Q: What is the starting design, and how does it sit on its target?

A: It is an antibody Fv paired with DNA-entry nuclease from Paenibacillus dendritiformis, possibly just one domain of that protein. It has no reliably predicted position on the target. All structures and binding effects here are computed, not measured.

Q: The target sequence is MEQPIEYDSTGMMKYHPDYHPKRGEAYTDEELCYLAKFYKFDGKESISLALDRPGSSVQKRYIQLAKSGLLEHYRKLDFYI
The starting Fv is VH: QVQLQESGAEVMKPGASVKISCKATGYTFTGEWMEWVKQRPGHGLEWIGEILIGNGNAYYNEKFKGKATFTADTSSNTAYMQLSSLTSEDSAVYYCARISPSKDYWGQGTTLTVSS VL: DIELTQSPATLSVTPGDSVSLSCRASQSVSSRLHWYQQKSHESPRLLIKYAKTLQSGIPSRFSGSGSGTDFTLSINSVETEDFGMYFCQQSSSLPLTFGGGTKLEIK

Folding the sequences together gives this model.
């Protein structure tokens, strides 16, 4: 690994191409299902690594789902049962 | 040190409404979830629902829709739960909490007694 | 809703005994099952997260096992401070649900 892992002041991993290869890619229904089901309990860092996306990205997307009322929709999908 | 401090015990008549407060200290309130839980002897713990502080919506257990209403005041780091149309079944201890394996904080509980 | 059934409802033991508390889910919760302790007149306290992971500051005499629908909390050599209520709680789906509890009491 040529690029060092860097952390912000809260201890969260900053963007790193080996850990966040899906940065900037559109979310799939499966990823949104995982996010809707588990973000609140698993936390930003865990979800970031599970979805291969930066922690800030998964956090913003989760908040969007909550504000738009879509959490229930994605939680009802048959992924991750 | 993180603390959730709830308002004091309440004694209410059937049909009234009550508002329970939960003040957070020692932690940043905005952008976090606040959970509400009911505890009655013989009925265990029941999750009432949650509110995302600052910019979120409230989500309610279907059993408590129409009974409980969540609000929050980010300027005072305080969350609120209002219970309406009180009956004896609402007599319980009510907790505000962060129910998460990464953040487990509970208020001290607010005892509500509804008696005729 | 996912129902969590705890058994037994009450365990009467002498300090030094080892005990196991059961929690059974009505459908799989994978490993998303957590154990809480509640002493008299206190708020619940998280003991074990994700079925098996002991929380910081919790004595090593506590352990958890299981996945899917059948879970066990074990206390090796119960101490007097351990008496109280024990609840399981699932985070696999909303609404969050808790078991009915097991009361651990002195014999």
How are their residues labelled?

A: H: marks the antibody's heavy chain and L: its light chain; unprefixed residues are the target's. Numbering runs sequentially along each chain. Each variant is made from, and compared with, the parent sequence, meaning the best design so far.

Q: Is predicted binding stronger or weaker with L:p.Ser91Asp, in CDR-L3?

A: Much stronger. The Fv now settles into a defined position, with L:Asp91 against Phe41 on a target helix. That contact hardly explains so large a gain, since a carboxylate is no obvious partner for an aromatic ring. This variant becomes the parent sequence.

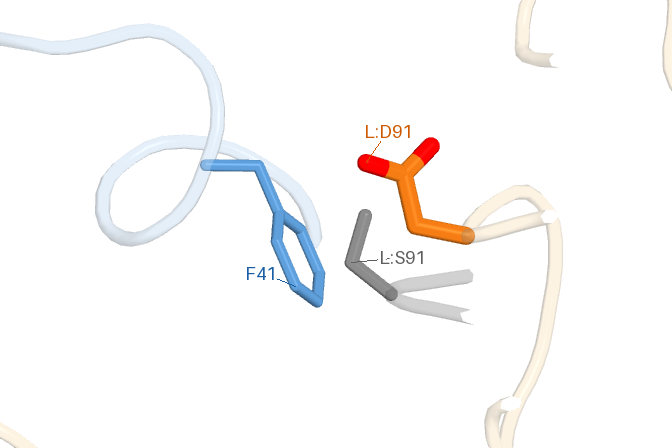
L:p.Ser91Asp beside Phe41, with the old side chain gray, the new one orange and target residues blue. Each close-up shows one of several predicted models, with close polar atoms joined by dashes; the description keeps to bonds found in a majority of the models.

Q: Is the Fv a worse binder after H:p.Glu50Gln and L:p.Leu96Trp?

A: Yes, it is predicted to bind far worse, with no dependable placement. In the parent sequence, H:Glu50 of CDR-H2 forms salt bridges with Lys40 and Arg75, while L:Leu96 of CDR-L3 rests on Phe41. Glutamine lacks the charge and tryptophan may crowd the ring, so either could be responsible. Both are dropped.

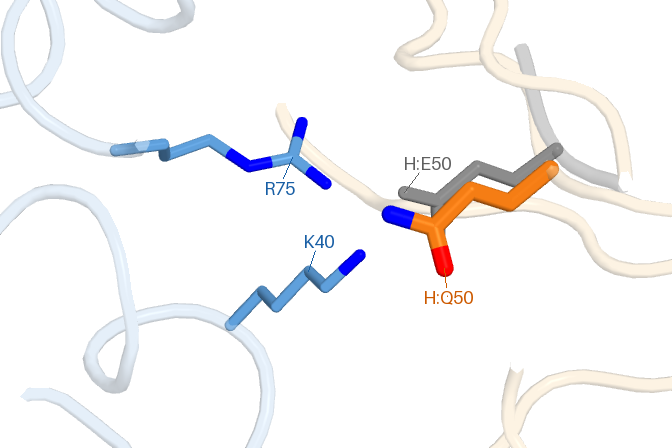
H:p.Glu50Gln overlaid on the parent's pose, with Lys40 and Arg75.

Q: Do H:p.Trp33Val and L:p.Leu94Phe hurt binding?

A: Yes, predicted binding suffers badly and the pose becomes uncertain. H:Trp33, in CDR-H1, lies against Lys40 and Leu71 and hydrogen-bonds to Tyr62; valine offers neither that broad surface nor a side-chain donor. L:Leu94, in CDR-L3, only grazes Arg75. Losing the tryptophan is the likelier cause, though the pairing leaves that open. Neither is kept.

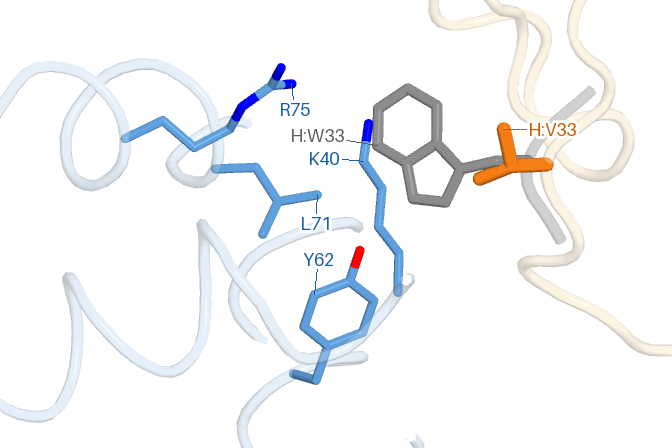
H:p.Trp33Val overlaid on the parent's pose, with Lys40, Tyr62, Leu71 and Arg75.

Q: Stronger or weaker for L:p.Tyr50Ala, in CDR-L2?

A: Much weaker in the prediction, which no longer places the Fv with confidence. L:Tyr50 leans on Asp42 and hydrogen-bonds to it. Alanine is short and nonpolar, so this position probably needs a donor that reaches the carboxylate. The tyrosine stays.

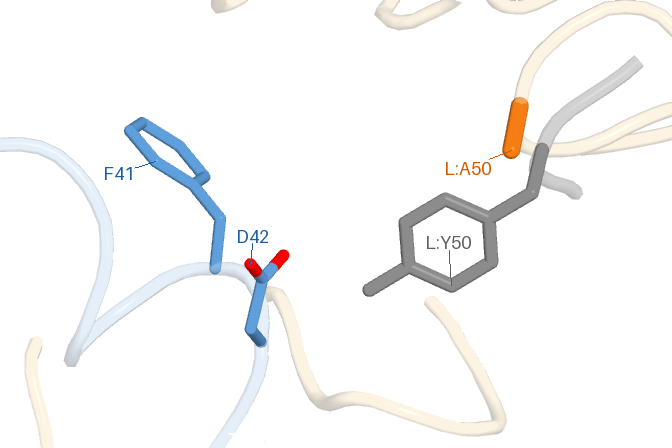
L:p.Tyr50Ala near Phe41 and Asp42.

Q: Does the variant with H:p.Ile99Phe and L:p.Leu96Met bind worse than the parent sequence?

A: Yes, far worse by prediction, without a settled pose. H:Ile99 of CDR-H3 brushes Phe41, and L:Leu96 packs against it. Both replacements are hydrophobic, which suggests that shape matters around this ring, though neither is tested alone. Both are discarded.

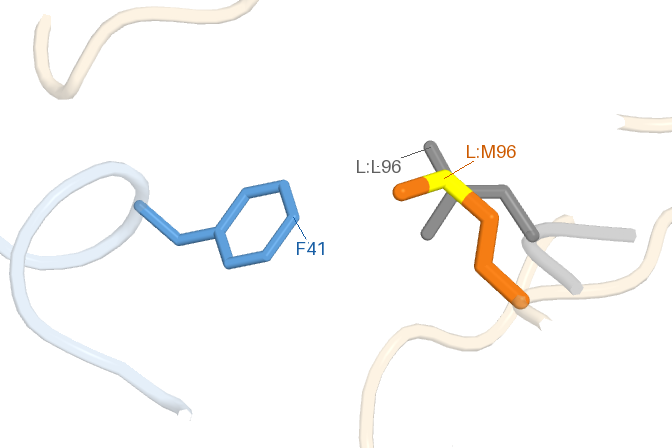
L:p.Leu96Met beside Phe41.

Q: Is binding harmed by H:p.Ile99Met with H:p.Ser100Leu, both in CDR-H3?

A: Yes, the predicted loss is large, and no reliable pose remains. Whereas H:Ile99 only skims Phe41, H:Ser100 packs against it and hydrogen-bonds to the backbone of Lys40 and Phe41. Leucine has no hydroxyl and needs more room, a plausible cause, although the methionine may contribute. The parent sequence stands.

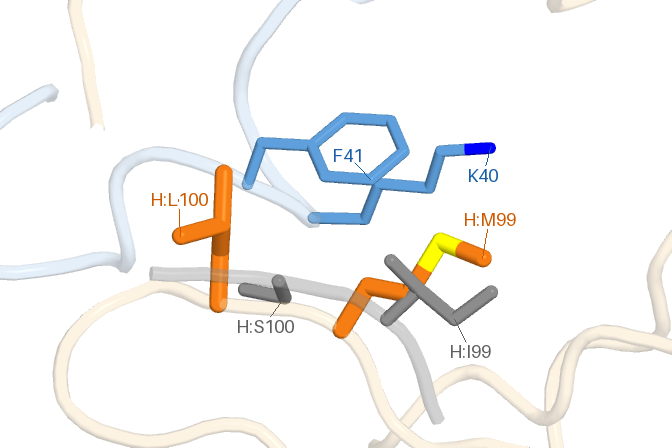
H:p.Ser100Leu and H:p.Ile99Met near Lys40 and Phe41.

Q: Which word fits binding after H:p.Pro101Val, stronger or weaker?

A: Weaker, by a wide predicted margin, and the placement is lost. H:Pro101 sits against Phe41. Valine is similar in size but does not restrain the backbone, so proline's ring probably both fits Phe41 and holds CDR-H3 in shape. Proline is retained.

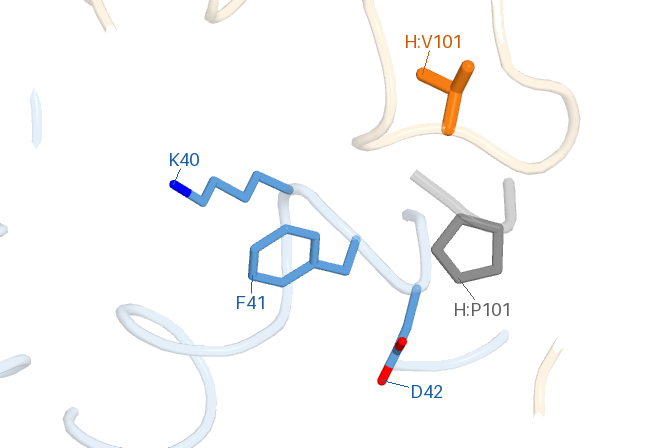
H:p.Pro101Val overlaid on the parent's pose, with Lys40, Phe41 and Asp42.

Q: Do H:p.Arg98Phe and L:p.Tyr50Arg make a worse binder?

A: Yes, the model favors it far less and finds no convincing pose. H:Arg98, in CDR-H3, donates a hydrogen bond to the backbone of Lys40, which phenylalanine's side chain cannot do. The tyrosine that bonds to Asp42 is replaced too, so the damage cannot be assigned to one substitution. Neither carries forward.

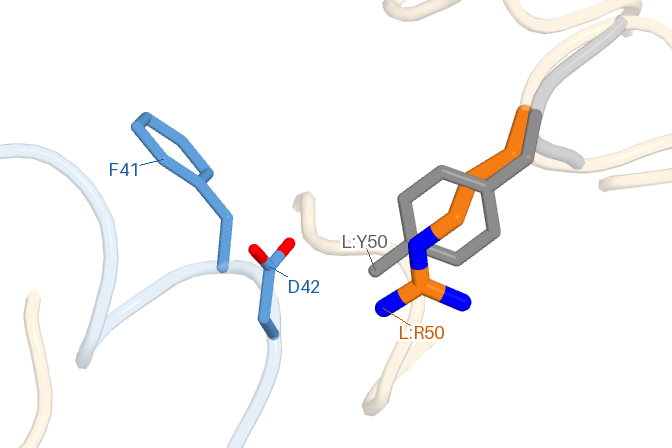
L:p.Tyr50Arg overlaid on the parent's pose, with Phe41 and Asp42.

Q: Does L:p.Tyr50Arg together with H:p.Ser100Ala hurt binding?

A: Yes, predicted binding is plainly worse, although the Fv keeps a defined position. H:Ala100 still touches Phe41 but loses serine's hydrogen bonds to the target backbone. L:Arg50 trades tyrosine's packing and hydrogen bond for a salt bridge with Asp42. Arginine can therefore be accommodated here, hinting that H:p.Arg98Phe does much of the damage in the previous variant. This pair is also set aside.

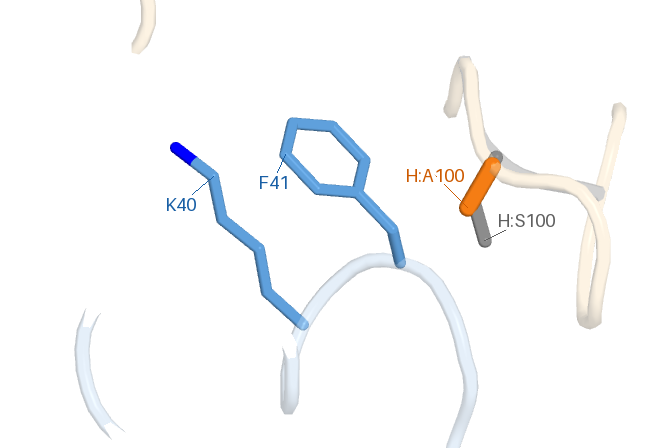
H:p.Ser100Ala near Lys40 and Phe41.

Q: Is binding stronger or weaker with H:p.Gly54Leu and L:p.Ser92Ile?

A: Stronger, according to the prediction. Position H:54, in CDR-H2, has no lasting target contact as either residue. In CDR-L3, L:Ser92 grazes Phe38, while L:Ile92 also brushes Tyr80 and Ile81 in the loop at the target's end. Extra hydrophobic contact may help, but such light touches are a thin explanation, and neither substitution is isolated. Both join the parent sequence.

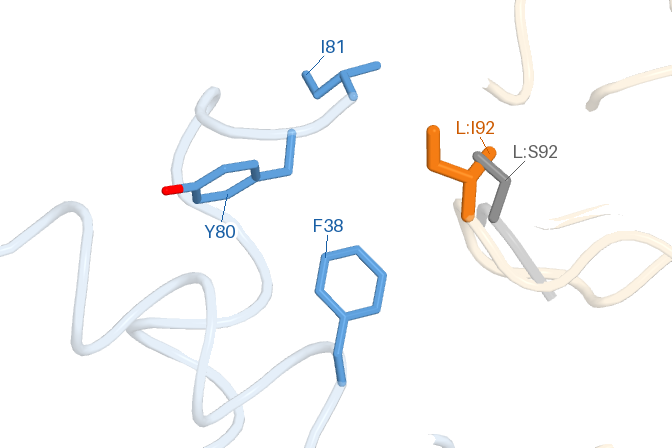
L:p.Ser92Ile with Phe38, Tyr80 and Ile81.

Q: Is the Fv a poorer binder after H:p.Leu52Phe and H:p.Asn55Phe, both in CDR-H2?

A: No, it is predicted to bind better. H:Leu52 only skims Ala66 and Leu71, and H:Asn55 only skims Ala66. Both phenylalanines pack against Ile63 and Ala66, and H:Phe55 also reaches Lys67. The rings presumably cover this largely nonpolar helical surface more fully.

Relative to the parent sequence, H:Trp33 also gains packing on Leu71, H:Glu35 a salt bridge with Lys40, and H:Asn57 a hydrogen bond to the backbone of Ala66. The credit belongs to the pair, and both are carried forward.

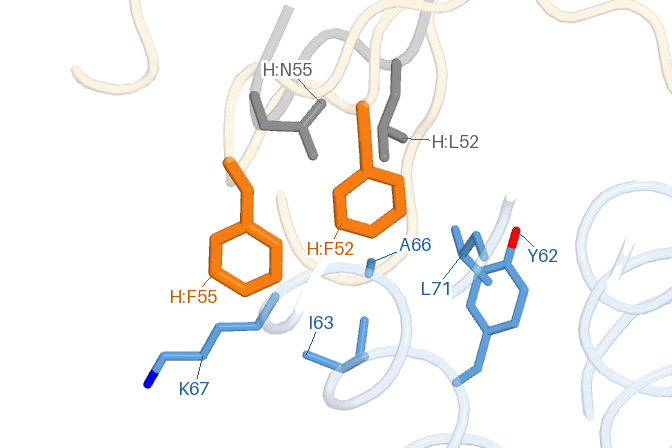
H:p.Asn55Phe and H:p.Leu52Phe with Tyr62, Ile63, Ala66, Lys67 and Leu71.

Q: Does L:p.Arg32Gln, in CDR-L1, hurt binding?

A: Yes, severely in the prediction, leaving the Fv's position unresolved. L:Arg32 lies along Phe38 and forms a salt bridge with Asp42. Glutamine is shorter and neutral, so reach, charge or both appear necessary. The arginine stays.

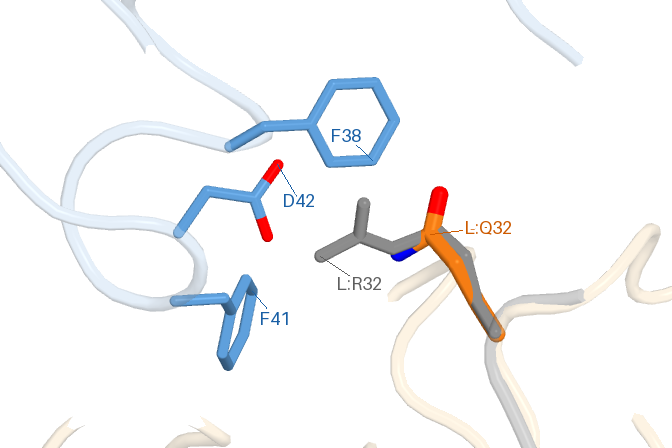
L:p.Arg32Gln overlaid on the parent's pose, with Phe38, Phe41 and Asp42.

Q: Stronger or weaker with H:p.Phe52Tyr?

A: Neither; predicted binding is about equal. Tyrosine keeps phenylalanine's packing on Ala66 but not on Ile63. Either ring seems acceptable, and the added hydroxyl brings no evident benefit. The parent sequence keeps phenylalanine.

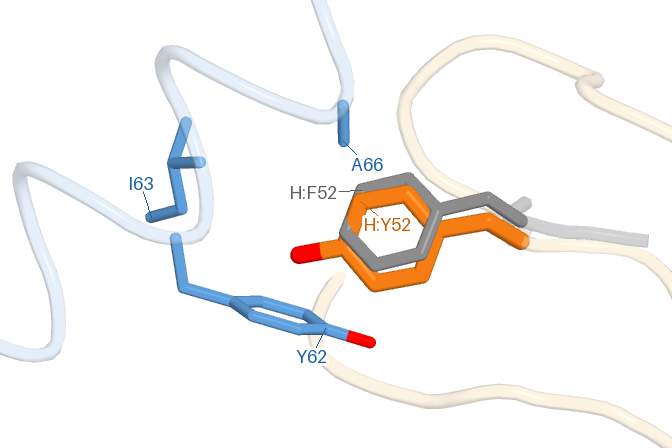
H:p.Phe52Tyr near Tyr62, Ile63 and Ala66.

Q: Is the variant carrying H:p.Tyr59Trp and H:p.Pro101Thr a worse binder?

A: Yes, it is predicted to be far worse. In CDR-H2, H:Trp59 rests on Glu72 as tyrosine does, but H:Thr101 only grazes Phe41, where proline packs. Lys40 also loses its salt bridge with H:Glu35 and its backbone hydrogen bonds from H:Arg98 and H:Ser100. With the valine result, this points toward proline supporting CDR-H3, though the tryptophan may share the blame. Neither is adopted.

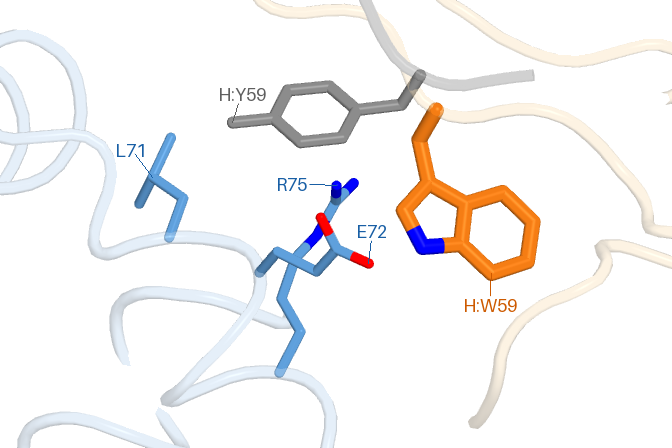
H:p.Tyr59Trp with Leu71, Glu72 and Arg75.

Q: Do H:p.Tyr59Asn and L:p.Asp91Thr hurt binding?

A: No, predicted binding is essentially unchanged. H:Asn59 gives up tyrosine's contact with Glu72 and just brushes Arg75, while L:Thr91 packs on Phe41 as aspartate does. H:Phe52 gains contact with Tyr62, and L:Tyr50 a hydrogen bond to the backbone of Phe41. Meanwhile Arg75 loses H:Trp33 and its salt bridge with H:Glu50, and H:Arg98 loses its bond to the Lys40 backbone.

These shifts may offset each other, and a negative charge at L:91 appears dispensable in this setting. The parent sequence is unchanged.

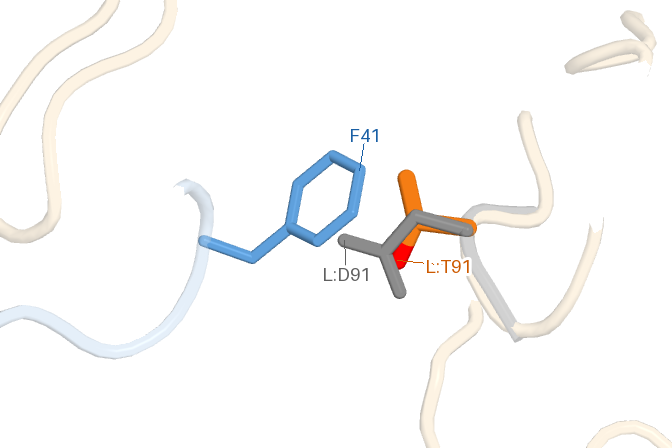
L:p.Asp91Thr beside Phe41.

Q: Which design comes out best overall?

A: The one combining L:p.Ser91Asp, L:p.Ser92Ile, H:p.Leu52Phe, H:p.Gly54Leu and H:p.Asn55Phe. It is predicted to bind far better than the starting Fv, although confidence in its interface is only moderate.

Its sequence is VH: QVQLQESGAEVMKPGASVKISCKATGYTFTGEWMEWVKQRPGHGLEWIGEIFILFGNAYYNEKFKGKATFTADTSSNTAYMQLSSLTSEDSAVYYCARISPSKDYWGQGTTLTVSS VL: DIELTQSPATLSVTPGDSVSLSCRASQSVSSRLHWYQQKSHESPRLLIKYAKTLQSGIPSRFSGSGSGTDFTLSINSVETEDFGMYFCQQDISLPLTFGGGTKLEIK

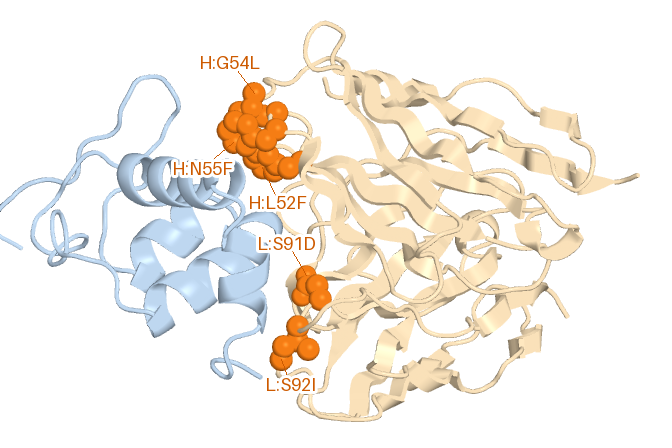
The whole final complex, with the target pale blue, the Fv pale orange and side chains that differ from the start as orange spheres.

Q: What does this target want from a binder?

A: The predictions favor a close fit around Lys40, Phe41 and Asp42. Lys40 takes acidic partners at H:Glu35 and H:Glu50, the latter also pairing with Arg75, and a broad ring at H:Trp33, which bonds to Tyr62. The target backbone here accepts hydrogen bonds from H:Arg98, H:Ser100 and H:Ser102. Phe41 suits compact neighbors: H:Pro101, L:Leu96 and aspartate or perhaps threonine at L:91. Asp42 favors long donors, L:Arg32 and L:Tyr50.

On the helical patch around Ile63 and Ala66, the predictions favor aromatic rings at H:52 and H:55 together. Isoleucine at L:92 with leucine at H:54 is also favored, for less clear reasons.

The clearest things to avoid are removing the charge at L:32, truncating L:Tyr50 and replacing H:Pro101, each costly in a single-substitution prediction. On the weaker evidence of paired substitutions, the predictions also disfavor shrinking H:Trp33, neutralizing H:Glu50, removing the CDR-H3 hydrogen-bond donors and crowding Phe41.